Designing a minibinder for a GGDEF domain-containing protein

The target is a GGDEF domain-containing protein from Nitrosopumilaceae.

Target sequence: MHLDVDDLTSKRKTSSPYEISSIIFELYSKMAKFFLERNSLTFFMGGDNFMVVSNDDAKNSVQNFIDIVKKDDKISLNCGIGNGNSGREAVKLATKSLDTIREIRDSGKEKPEVYELSC

Starting binder: GRWTFVAASSEEGGLPPGPPMSPKLYKLNMKVFAILLDDDPSEKDVRKLIREVAKVDPRAAAVLKKLLDNASQ

Every structure and binding effect described here is predicted by computation, not measured.

We begin with Ala7→Met + Pro19→Leu + Leu37→Ser, and the modelled interface deteriorates relative to the starting binder. Met7 additionally reaches target Thr95, and Leu19 still meets target Phe44. But Ser37 gives up leucine's packing against target Gly87, Arg88 and Val91, a plausible cost. Our template, the best design so far, stays as it is.

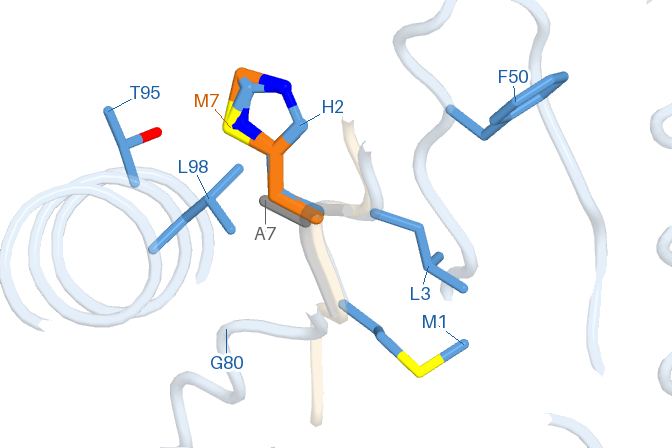
Ala7→Met near target Thr95 and Leu98, with the old side chain gray, the new one orange and target residues blue. In every panel, a dashed line is a polar contact in that particular model; the discussion ignores those that don't recur across predictions.

Ser10→Asn + Glu11→Ser + Tyr26→Phe makes no appreciable difference and is set aside. Asn10 preserves hydrogen bonding to target Asp48, Ser11 loses the salt bridge to target Arg105, and either ring at position 26 only grazes target Phe44.

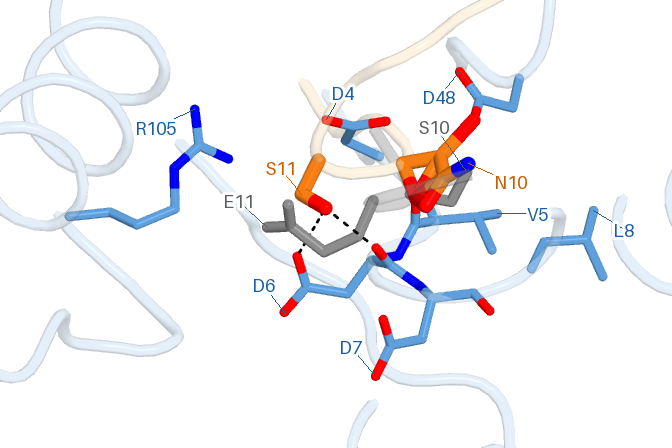
Ser10→Asn + Glu11→Ser beside target Asp4, Asp48 and Arg105.

With Ala8→Ile + Leu67→Thr + Asn70→Arg, the modelled interface improves, and this mutant becomes the template. On the binder's strand, Ile8 reaches target Met31, Phe35 and Leu77, probably filling hydrophobic space that alanine cannot. In the third helix, Thr67 trades packing for a hydrogen bond to target Asn55, which Arg70 also touches. No one substitution can be given the credit.

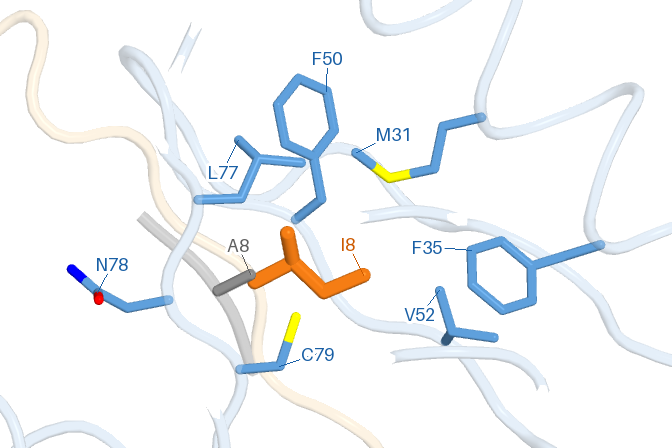
Ala8→Ile among target Met31, Phe35, Leu77 and Cys79.

Next comes Ser10→Met + Glu11→Pro + Val32→Phe, and the modelled interface deteriorates sharply. Met10 loses serine's side-chain hydrogen bond to target Asp48. Pro11, lacking both charge and a backbone NH, forfeits salt bridges to target Arg105 and Lys111 and backbone pairing with target Ser76. Phe32 still meets target Phe43, so the loop substitutions seem the likelier cause.

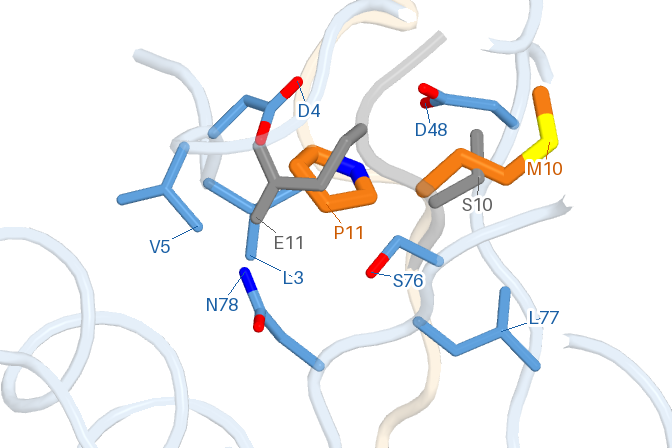
Ser10→Met + Glu11→Pro near target Asp48, Ser76 and Asn78.

Phe5→Leu + Ile8→Ala + Tyr26→Thr also brings a large deterioration in the model. All three side chains shrink: Leu5 loses target Gly87, Ala8 withdraws from the hydrophobic cluster around target Met31, and Thr26 lets go of target Phe44. Lost nonpolar burial is a reasonable explanation.

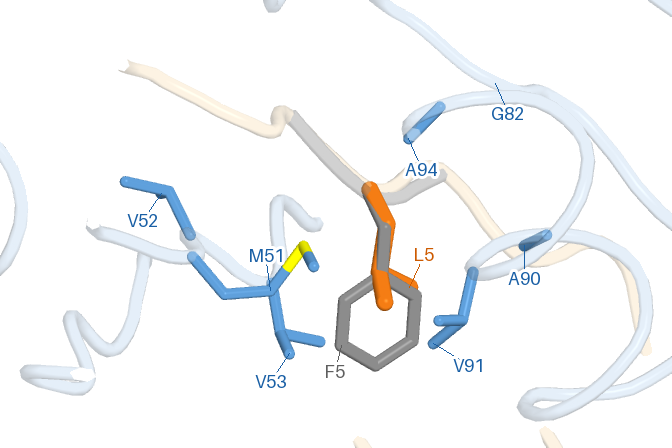
Phe5→Leu facing target Met51, Val53, Ala90 and Val91.

Glu12→Leu alone improves the modelled interface and is carried forward. This loop residue makes only glancing contacts, shifting from target Lys74 and Ile75 toward target Ile23 and Ile24, while binder Ser10 gains backbone pairing with target Asp48. Removing a negative charge near that aspartate may help.

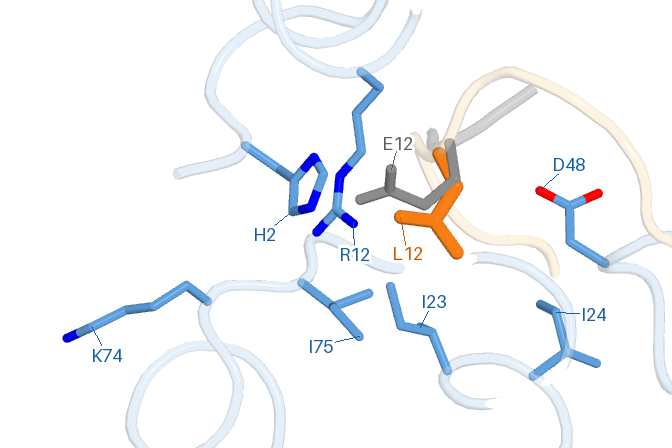
Glu12→Leu near target Ile23, Ile24, Asp48 and Ile75.

Under Gly1→Tyr + Met21→Tyr + Arg59→Lys, the modelled interface deteriorates. Tyr1 finds the target's C-terminus, and the other two keep their partners. Elsewhere, binder Tyr26 and Asn29 lose contacts with target Phe44, though the local changes offer no clear cause.

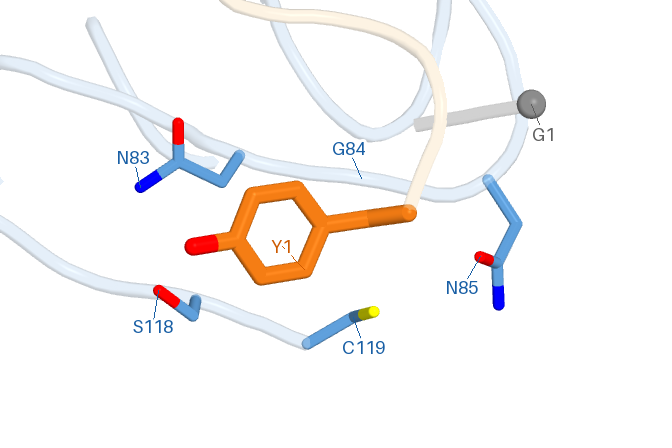
Gly1→Tyr near target Asn83, Ser118 and Cys119, with the old binder laid onto the new pose.

Ser9→Asp leaves the prediction about level, so serine stays. At the strand's end, aspartate forms a salt bridge with target Arg102 but drops the hydrogen bond to target Asn49, perhaps an even trade.

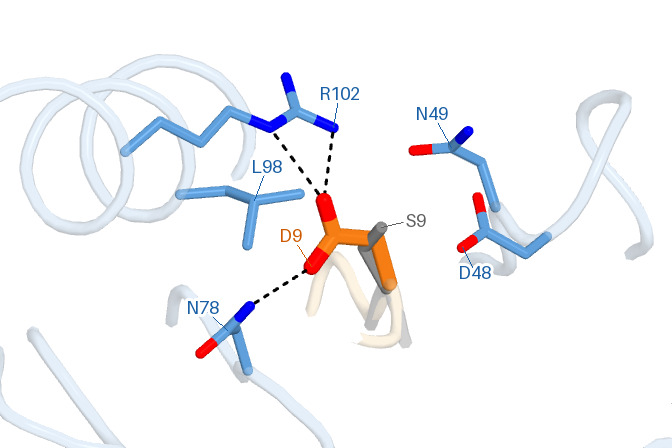
Ser9→Asp beside target Asn49, Asn78 and Arg102.

Now take Phe5→Gln + Ser10→His + Val63→Met: the modelled interface deteriorates severely. The binder can no longer be placed reliably, so we cannot read its new contacts. In the template, Phe5 lies among target Met51, Val53, Ala90 and Val91, where a polar amide would presumably fit poorly, but the other substitutions may contribute.

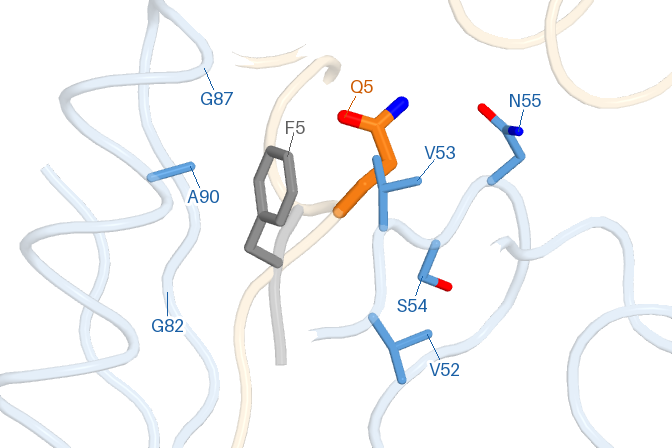
Phe5→Gln near target Val53, Gly87 and Ala90, with the mutant laid onto the template's pose.

With Phe5→Ile by itself, the modelled interface deteriorates. Backbone pairing with target Gly82 survives, but contact with target Met51 and Val52 goes. Being hydrophobic is apparently not enough here; the site seems to favor the ring's reach, which also fits the leucine and glutamine mutants.

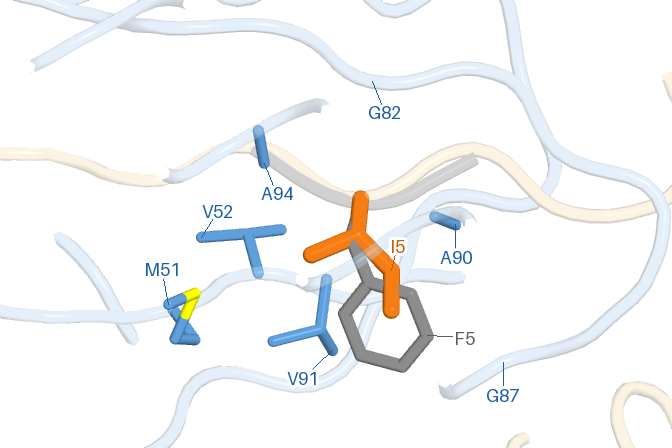
Phe5→Ile among target Met51, Val52, Ala90 and Val91.

Arg2→Met has little predicted effect and is not kept. Methionine settles against target Asn83, Gly84 and Cys119, which arginine only brushes, suggesting that extra packing at this edge counts for little.

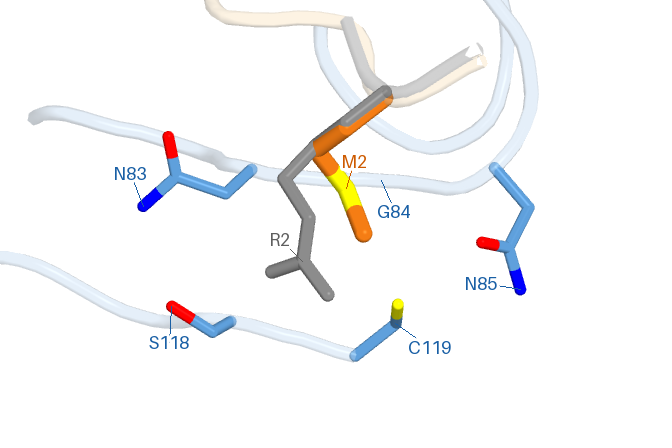
Arg2→Met beside target Asn83, Gly84 and Cys119.

Ser10→Ala + Pro17→Ser + Asn29→Trp improves the modelled interface, giving us a new template. Ala10 retains only backbone pairing with target Asp48, Ser17 hardly engages, and Trp29, like asparagine, contacts target Thr42 and Phe43. Nearby, binder Glu11 exchanges several polar contacts for new ones, including a salt bridge to target Arg102, and binder Leu12 settles against target Ile24. Loop rearrangement may matter, but we cannot separate the three substitutions.

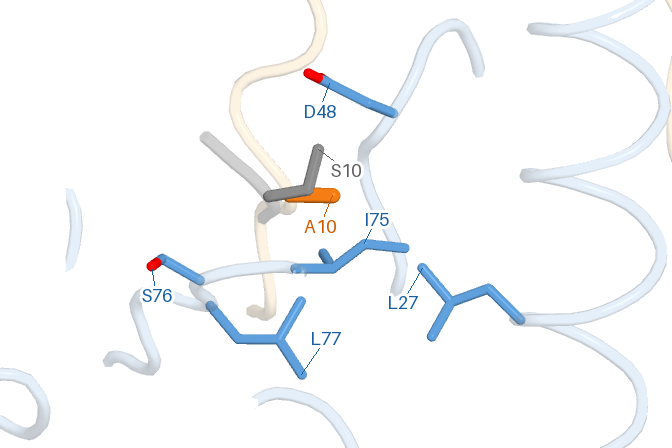
Ser10→Ala near target Leu27, Asp48 and Ile75.

After Ile8→Met, the modelled interface holds steady, and isoleucine remains. Methionine loses target Leu77 but keeps target Met31, Phe35 and Cys79, so this pocket seems to accept either sizeable hydrophobic side chain.

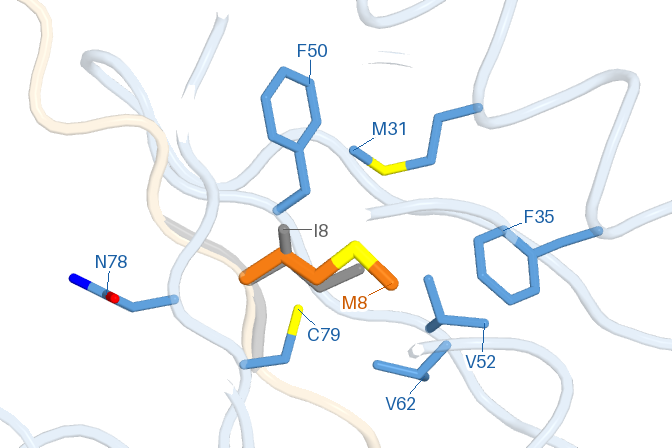
Ile8→Met among target Met31, Phe35 and Cys79.

Thr4→Ser is likewise about neutral and is not adopted. Removing the methyl group costs packing against target Ser54, but backbone pairing there and the hydrogen bond to target Asn83 persist, and probably matter more.

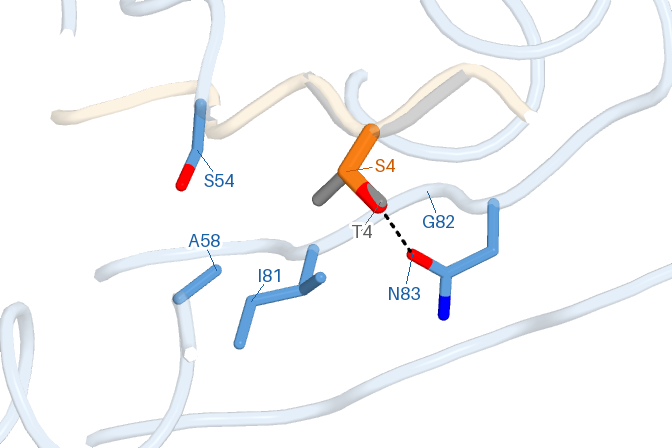
Thr4→Ser beside target Ser54 and Asn83.

For Gly13→Tyr + Gly14→Val + Val63→Glu, the modelled interface deteriorates. The two loop residues gain contacts with target Leu8 and Ile20, yet Glu63 puts a charge against target Leu36 and Leu41, and binder Thr67 loses its bond to target Asn55. Either that charge or the loss of flexible glycines could be responsible.

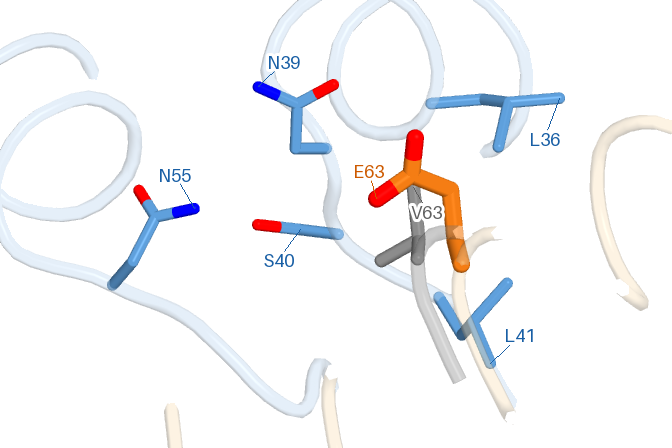
Val63→Glu facing target Leu36, Asn39 and Leu41.

Ser9→Asn + Pro19→Trp + Arg70→Leu makes the modelled interface deteriorate too. Trp19 adds a contact with target Gly46, but Asn9 and its neighbor Glu11 both lose target Arg102, and Leu70 cannot reproduce arginine's hydrogen bonds to target Asn55. The polar losses may outweigh the added packing.

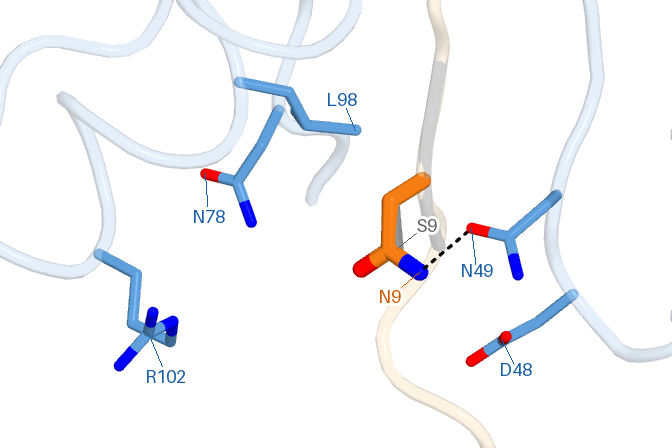
Ser9→Asn near target Asp48, Asn49 and Arg102.

Lys66→Tyr leaves the prediction essentially unchanged, and lysine stays. The ring rests against target Asn39 and Asn55, whereas lysine merely skims the former, but covering this polar surface brings no evident benefit.

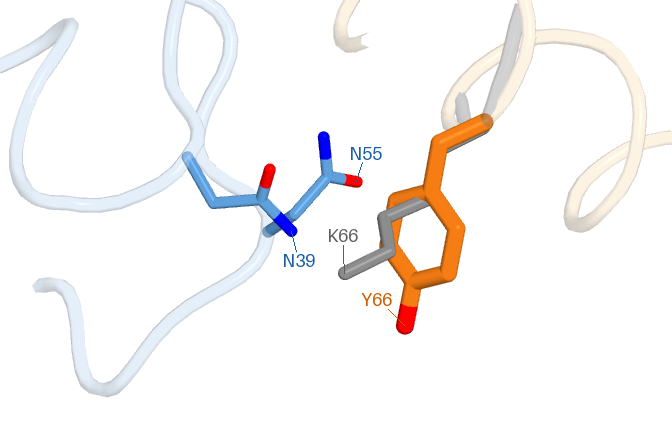
Lys66→Tyr beside target Asn39 and Asn55.

Ala7→Lys + Leu15→Ser + Asp39→Glu comes out about even with the template, which we keep. Lys7 extends to target Asn49 and Thr95, suggesting room beyond alanine, and Ser15 stays peripheral. Glu39 exchanges a salt bridge with target Arg88 for contact with target Ser86, so gains and losses may cancel.

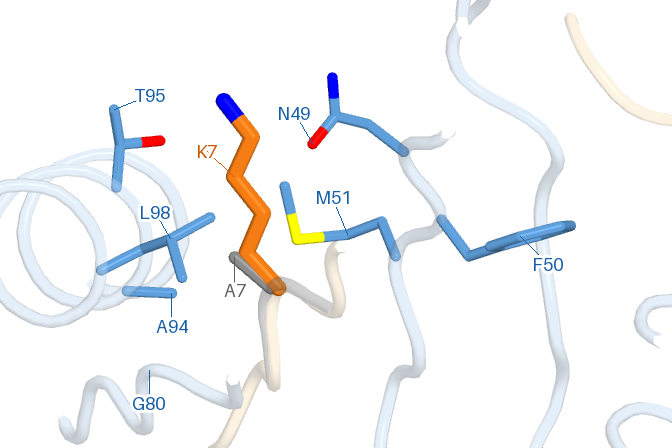
Ala7→Lys among target Asn49, Met51, Thr95 and Leu98.

The best design therefore carries Ala8→Ile + Ser10→Ala + Glu12→Leu + Pro17→Ser + Asn29→Trp + Leu67→Thr + Asn70→Arg. Its interface is confidently modelled and greatly improved over the start.

Final binder: GRWTFVAISAELGGLPSGPPMSPKLYKLWMKVFAILLDDDPSEKDVRKLIREVAKVDPRAAAVLKKTLDRASQ

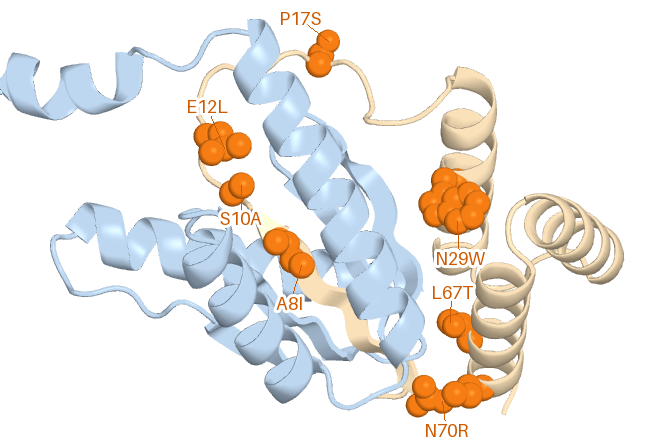
The final complex, with the target pale blue, the binder pale orange and side chains that differ from the start as orange spheres.

So what does this target want? The predictions favor a binder strand, residues 3 to 9, that pairs with the target's backbone and buries two side chains: phenylalanine at 5, against target Met51, Val53 and Val91, and isoleucine or methionine at 8, against target Met31 and Phe35. Small polar residues suit binder positions 4 and 9. In the following loop, the predictions favor leucine over glutamate at 12, and the best design has alanine at 10 and glutamate at 11, the latter facing target Arg102 and Arg105.

Around that strand, the favored model has binder Trp29, Phe33 and Leu36 covering target Phe43, binder Leu37 against target Val91, binder Val63 against target Leu41, and hydrogen-bonding side chains at 67 and 70 facing target Asn55. The clearest thing to avoid is replacing the ring at 5 with a smaller side chain. With less certainty, because these substitutions come in combinations, the predictions also disfavor alanine at 8, proline at 11, serine at 37 and glutamate at 63.